User: An aromatic tyrosine sits on a strand of this target, beside a loop bearing a lysine and an isoleucine. The protein is a putative pre-16S rRNA nuclease from Candidatus Berkelbacteria, possibly just one domain of it.

Target: MKMYLGIDFGTKKIGLAVGKKIPYDLVTIANNDKVFEKIATLCKQEKIERIVIGMPIFESGDQGTLSLEIEKFAEKLKAKTALPIYFEAENLTTQTALDLLKEEGATPDEIENKVDQTAARLILEQYIANEEETLQEAL

Starting binder, 73 residues: SKAEQRFLERKVRFNEKDLRDYQSIRAGLRAGLIPVGDIRRQKILKQAKRLIRKTKIELRRLKRRLAAVRAAN

This is the structural model for those sequences.
């Protein structure tokens, strides 16, 4: 069964999640010069057919700089994987991931290690919910 | 309004389908019909439990609103 990959982009760390109907957090990896090869390998292993990257919404500030970094990342990732890439507008996803981990009783160390991949799972959940609602309306 | 009624009816149908899908996946994992490793199986089952609970809560809210809108129409 083919899956979707959810990505929470960060300048230092990248959170990853997989799924199509029930997403789950997978791993957090370093954002270094090997990140594209690591993600491409993971995409083959997980039989990924679509990549979804969170795009933060900001009221002001360096919104354009972060958005440009995400777009550059997505360009390189598309070239490496040959997979379609979609952006999902996100709002407070990191805070929501933090709250969920606290509710589950995660320790501070577990939170630091899992918040990015939990955020990626939430991004993917939002994307899937919107996609399914659109398909049902078309039928 | 009738437009609000149709919107709520669609939302109920979407959530009912999602609930059936989540429950079906959970049953398949429990029956060993989906080939995944133990760690991934546990992660999916955890998320299925959360999504089933969330969807049931949302369905109760939507059905109450729908009943109120139907009564007003």
């Amino acid at each position: 069964m083919k899956m979707y990959l959810g990505i929470d982009f960060g300048t230092k760390k990248i959170g990853l999640a997989v799924g199509k109907k029930i997403p789950y957090d997978l791993v957090t990896i370093a954002n270094n010069d090997k990140v594209f090869e690591k993600i491409a390998t993971l995409c083959k292993q997980e039989k990924i057919e679509r990549i979804v990257i969170g795009m933060p919404i900001f009221e002001s500030g360096d919104q354009g700089t972060l958005s440009l970094e995400i777009e550059k990342f997505a360009e390189k990732l598309k070239a490496k994987t040959a997979l379609p890439i979609y952006f999902e507008a996100e709002n407070l996803t990191t805070q929501t991931a933090l709250d969920l981990l606290k509710e589950e009783g995660a320790t501070p160390d577990e939170i630091e290690n899992k918040v990015d991949q939990t955020a990626a799972r939430l991004i993917l959940e939002q994307y899937i919910a919107n996609e399914e609602e659109t398909l049902q309306e078309a039928l | 309004s009738k437009a609000e009624q149709r919107f709520l009816e669609r939302k109920v149908r979407f959530n009912e389908k999602d609930l059936r899908d989540y429950q079906s996946i959970r049953a398949g994992l429990r029956a060993g019909l989906i080939p995944v490793g133990d760690i991934r199986r546990q992660k999916i089952l955890k998320q299925a439990k959360r999504l089933i609970r969330k969807t049931k809560i949302e369905l109760r809210r939507l059905k109450r609103r729908l009943a109120a809108v139907r009564a007003a129409n």

How do they meet?

Reply: The binder's first helix lies against the target's loop residues K21 and I22 and its helical E133 and Q136. The second covers I22 and the tyrosine, Y24, and reaches E104, R121 and E125. All structures and outcomes here are computed predictions, not laboratory measurements.

User: The first round mutates the binder's R to V at position 40, in the second helix. The arginine packs against the target's Y24 and forms a salt bridge with its E46. What happens?

Reply: The variant is a better predicted binder and becomes the running best. Valine gives up the salt bridge but still touches Y24, suggesting that a compact hydrophobic group suits this spot.

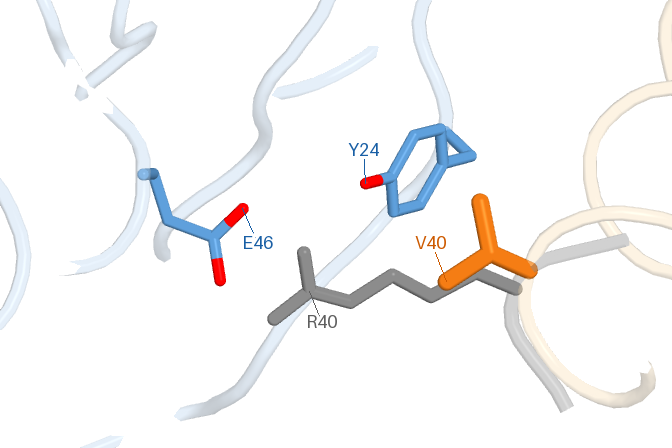
R to V at position 40 near the target's Y24 and E46, with the old side chain gray, the new orange and target residues blue. These views use one predicted model apiece and draw its polar contacts as dashes; the text goes by what most predictions agree on, which may be fewer bonds.

User: What about K to L at position 43? This second-helix lysine rests on the target's Y24 and hydrogen-bonds to the backbone of its D25.

Reply: That gives a much poorer predicted binder, with no reliable placement on the target. Leucine's side chain cannot donate a hydrogen bond, which may be why.

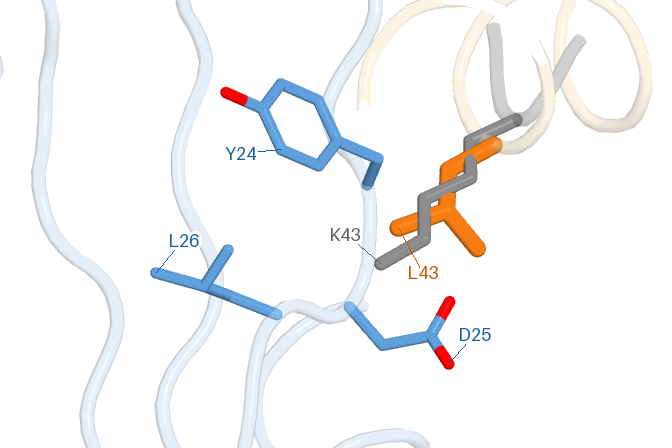
K to L at position 43, with the target's Y24, D25 and L26.

User: And K to W at position 43, replacing the same contacts?

Reply: Again the design is a far poorer predicted binder, and its pose is uncertain. Tryptophan has a donor, but its rigid ring probably cannot reach the backbone as flexible lysine does. K43 stays.

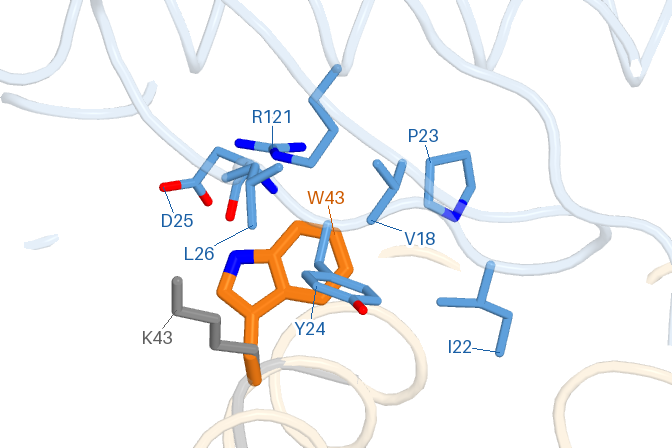
K to W at position 43, overlaid on the earlier pose, with target residues including Y24 and D25.

User: Further along that helix, the binder's L51 touches the target's I22. How does L to A at position 51 fare?

Reply: It is a much poorer predicted binder, without a dependable pose. A methyl group is likely too short to cover I22.

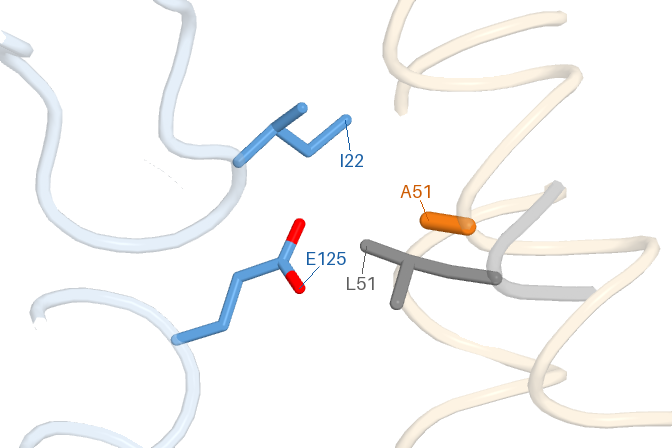
L to A at position 51, with the target's I22 and E125.

User: Next is R to N at position 50. The arginine pairs with the target's E125 but also sits near its positive R121.

Reply: A far poorer predicted binder results, and no clear arrangement emerges. Short, neutral asparagine cannot form the salt bridge, a loss that seems to outweigh any relief from repulsion.

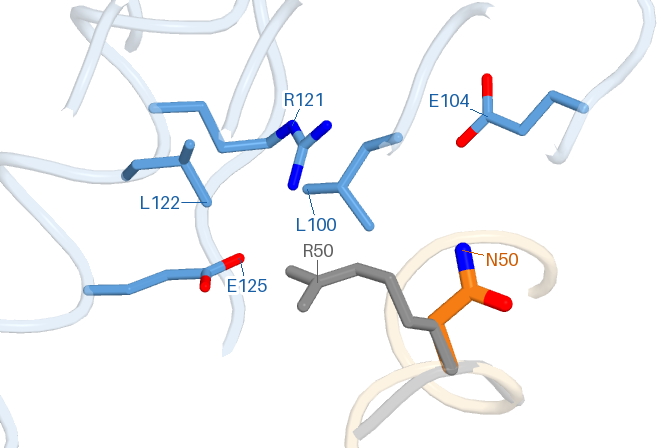
R to N at position 50, overlaid on the earlier pose, with target residues including R121 and E125.

User: What does L to I at position 51 do, where leucine meets the target's I22?

Reply: This too is a much poorer predicted binder, with no settled pose. Isoleucine is equally large but branches nearer the backbone, so shape may matter alongside size. The running best keeps L51.

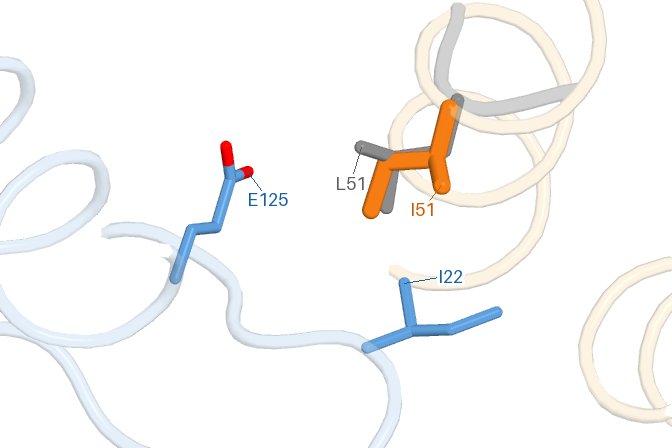
L to I at position 51, overlaid on the earlier pose, with the target's I22 and E125.

User: In the first helix, the binder's Y22 lies against the target's K21 and I22. What about Y to Q at position 22?

Reply: The mutant is a far poorer predicted binder and cannot be placed with confidence. Polar glutamine presumably lacks the broad surface that a ring offers isoleucine and the lysine's carbon chain.

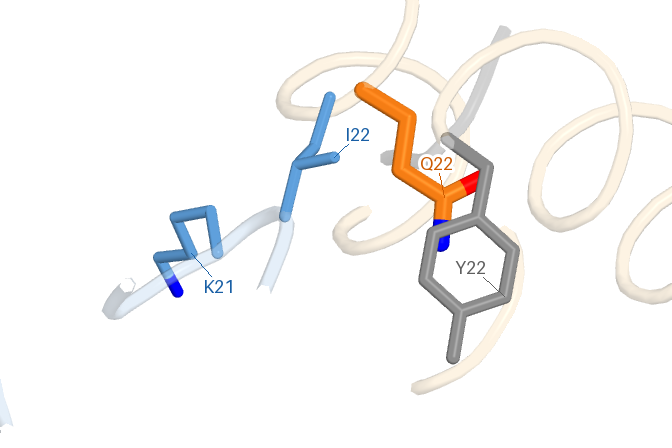
Y to Q at position 22, with the target's K21 and I22.

User: And Y to F at position 22, against those same residues?

Reply: Phenylalanine makes a better predicted binder, the new running best. It keeps both contacts, and the binder's K11 now touches the target's E133. The ring seems to be the useful part, with the hydroxyl dispensable in this greasy spot.

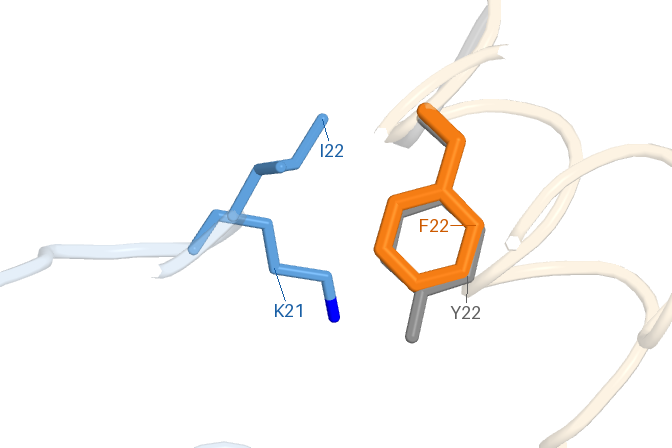
Y to F at position 22, with the target's K21 and I22.

User: The binder's D18, also in the first helix, forms a salt bridge with the target's K21 while near its negative E132. What follows from D to A at position 18?

Reply: The outcome is a much poorer predicted binder with no trustworthy pose, so D18 is retained. Pairing with K21 is probably worth more than escaping E132.

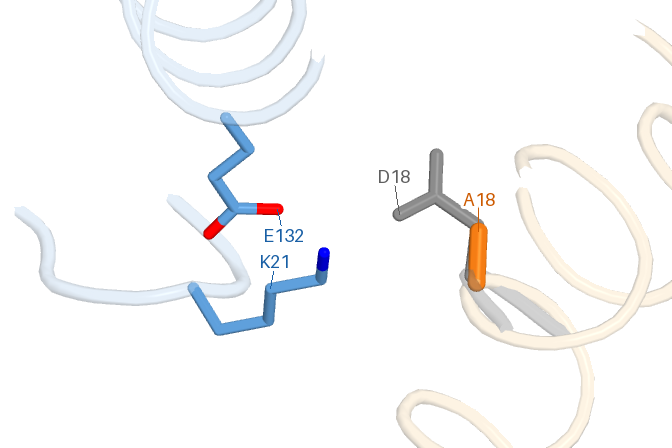
D to A at position 18, overlaid on the earlier pose, with the target's K21 and E132.

User: This round combines D to Q at position 21, F to W at position 22, V to A at position 40 and A to S at position 48. On the target, the aspartate touches and pairs with K21, the phenylalanine covers K21 and I22, the valine meets Y24, and the alanine grazes I22.

Reply: Together they make a far poorer predicted binder, lacking a reliable pose, and all are dropped. Lost charge, a bulkier ring or thinner packing could each contribute, but no mutation can be singled out.

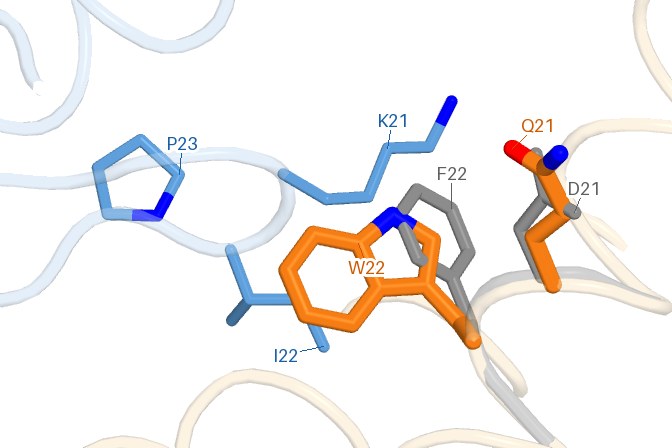
F to W at position 22 and D to Q at position 21, overlaid on the earlier pose, with the target's K21, I22 and P23.

User: What about R to E at position 50? In the running best, the arginine touches the target's L100 and pairs with E125, still near R121.

Reply: It is a much poorer predicted binder, and its placement is unresolved. Glutamate might complement R121, but it likely faces repulsion from E125, the arginine's partner.

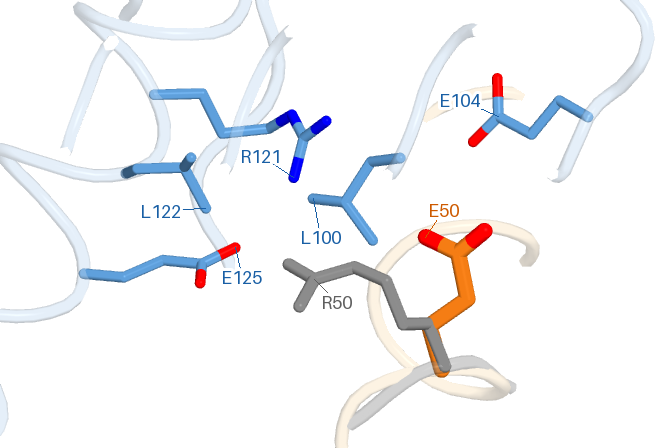
R to E at position 50, overlaid on the earlier pose, with target residues including L100, R121 and E125.

User: Now take D to N at position 21, F to Y at position 22, K to L at position 43 and R to Q at position 50. The old residues engage the target's K21, its K21 and I22, its Y24 and D25, and its L100 and E125, respectively.

Reply: The combination is a far poorer predicted binder with no convincing pose, so the running best stands. Leucine at 43 was already enough for a large drop, so this says little about the other mutations.

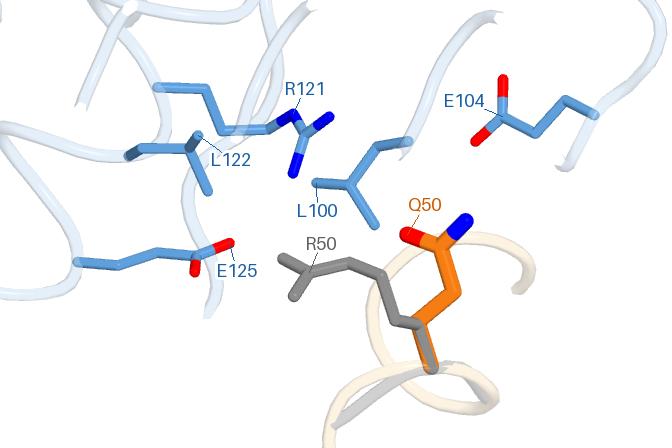
R to Q at position 50, overlaid on the earlier pose, with target residues including L100, R121 and E125.

User: How does D to E at position 18 fare, given the aspartate's bridge to the target's K21 and closeness to its E132?

Reply: This is a better predicted binder and takes over as the running best. Glutamate keeps the bridge and, in this model, avoids E132, while the binder's D21 stops packing against K21 but remains paired with it. The extra reach may position the charge more comfortably.

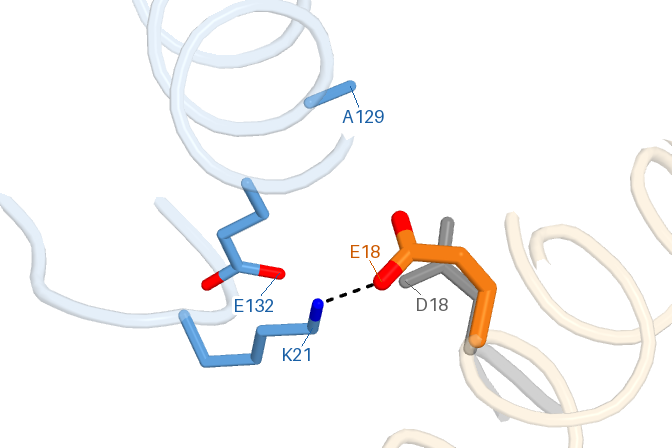
D to E at position 18, with the target's K21, A129 and E132.

User: What about K to D at position 43, where lysine touches the target's Y24 and bonds to the D25 backbone?

Reply: Aspartate yields a much poorer predicted binder, with an uncertain pose. Like leucine and tryptophan, it probably cannot reproduce that hydrogen bond, and it brings negative charge near D25.

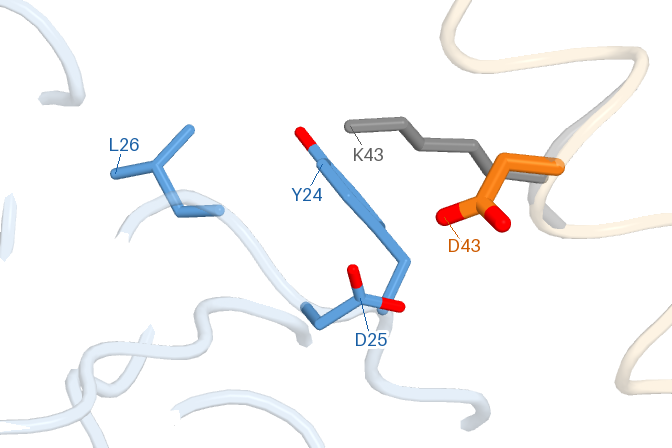
K to D at position 43, overlaid on the earlier pose, with the target's Y24, D25 and L26.

User: The binder's I25, in the first helix, nestles against the target's K21 and I22. And I to W at position 25?

Reply: That is a far poorer predicted binder, without a clear pose. The large ring may crowd the loop, and I25 stays.

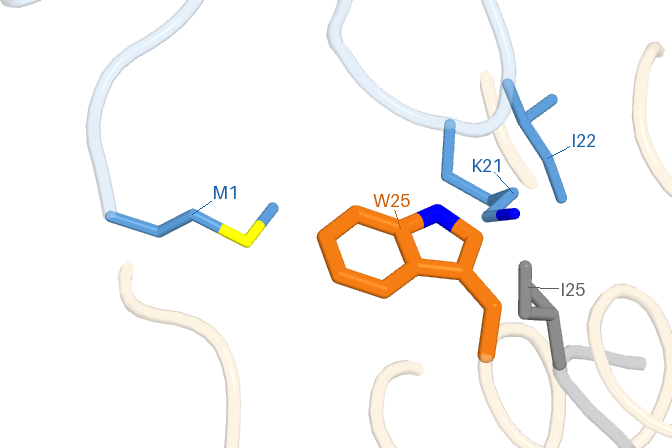
I to W at position 25, with the target's M1, K21 and I22.

User: In the second helix, the binder's I44 spans the target's I22 and Y24. What does I to K at position 44 do?

Reply: It makes a much poorer predicted binder that has no dependable placement, so I44 remains. Burying a charge between those hydrophobic side chains is likely costly.

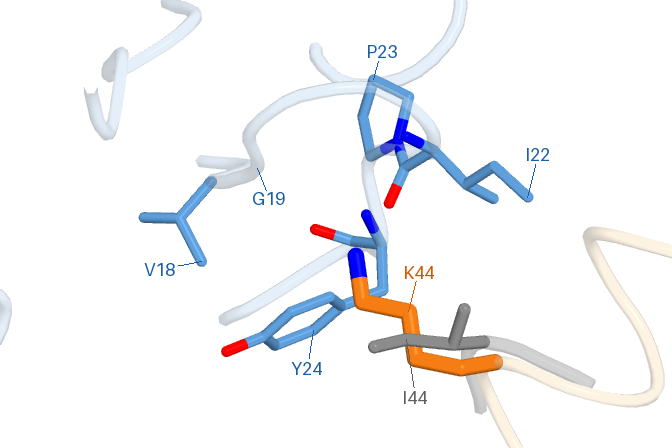
I to K at position 44, overlaid on the earlier pose, with target residues including I22 and Y24.

User: Another round brings K to H at position 17, D to E at position 21, P to D at position 35 and D to E at position 38. The first-helix lysine only brushes the target's Q136, and the binder's D21 pairs with its K21. The loop proline and second-helix aspartate make no lasting target contact.

Reply: The design is a better predicted binder, and all these mutations enter the running best. The binder's H17 hydrogen-bonds to the target's E132 and rests against E132 and Q136. Its E21 packs against the target's K21 without the salt bridge, positions 35 and 38 still make no steady contact, and its K11 no longer packs against E133. The histidine's contacts are a plausible reason, but no variant isolates them.

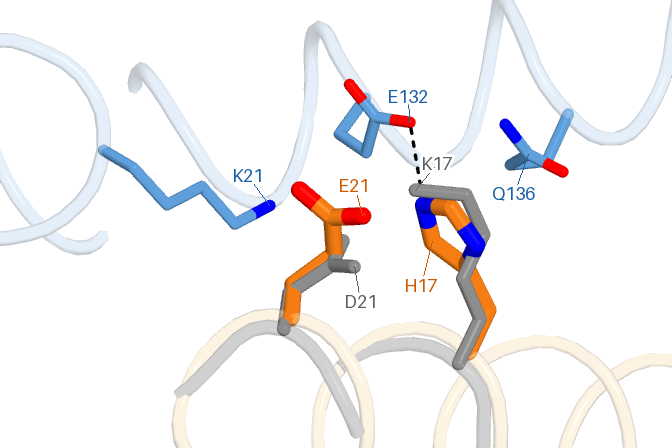
K to H at position 17 and D to E at position 21, with the target's K21, E132 and Q136.

User: Which design comes out best overall?

Reply: That last one, a far better predicted binder than the start, with a confidently modelled interface. It carries H17, E18, E21, F22, D35, E38 and V40. In its final model, E18 lies near the target's E132 after all, and K11 forms a salt bridge with E133.

Final sequence: SKAEQRFLERKVRFNEHELREFQSIRAGLRAGLIDVGEIVRQKILKQAKRLIRKTKIELRRLKRRLAAVRAAN

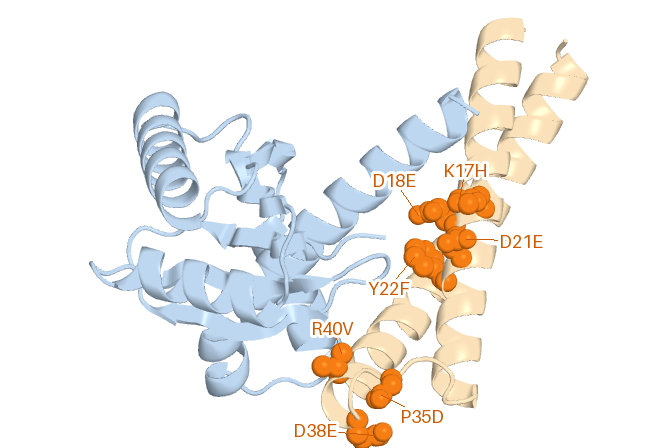
The whole final complex, with the target pale blue, the binder pale orange and side chains that differ from the start as orange spheres.

User: So what does this target want from a binder?

Reply: The predictions favor a fitted hydrophobic cover over the target's I22 and Y24, supplied by the binder's F22, I25, V40, I44 and L51. Around it, they favor an acid at 18, preferably glutamate, for the target's K21, lysine at 43 for the D25 backbone, and arginine at 50 for E125. The binder's F14, H17, K46 and Q47 also make contacts, but their individual worth is untested.

The predictions disfavor glutamine at 22, tryptophan at 25, lysine at 44, and shrinking or reshaping L51. They also argue against replacing K43 or removing the charges at 18 and 50, even though those last two sit near like charges on the target.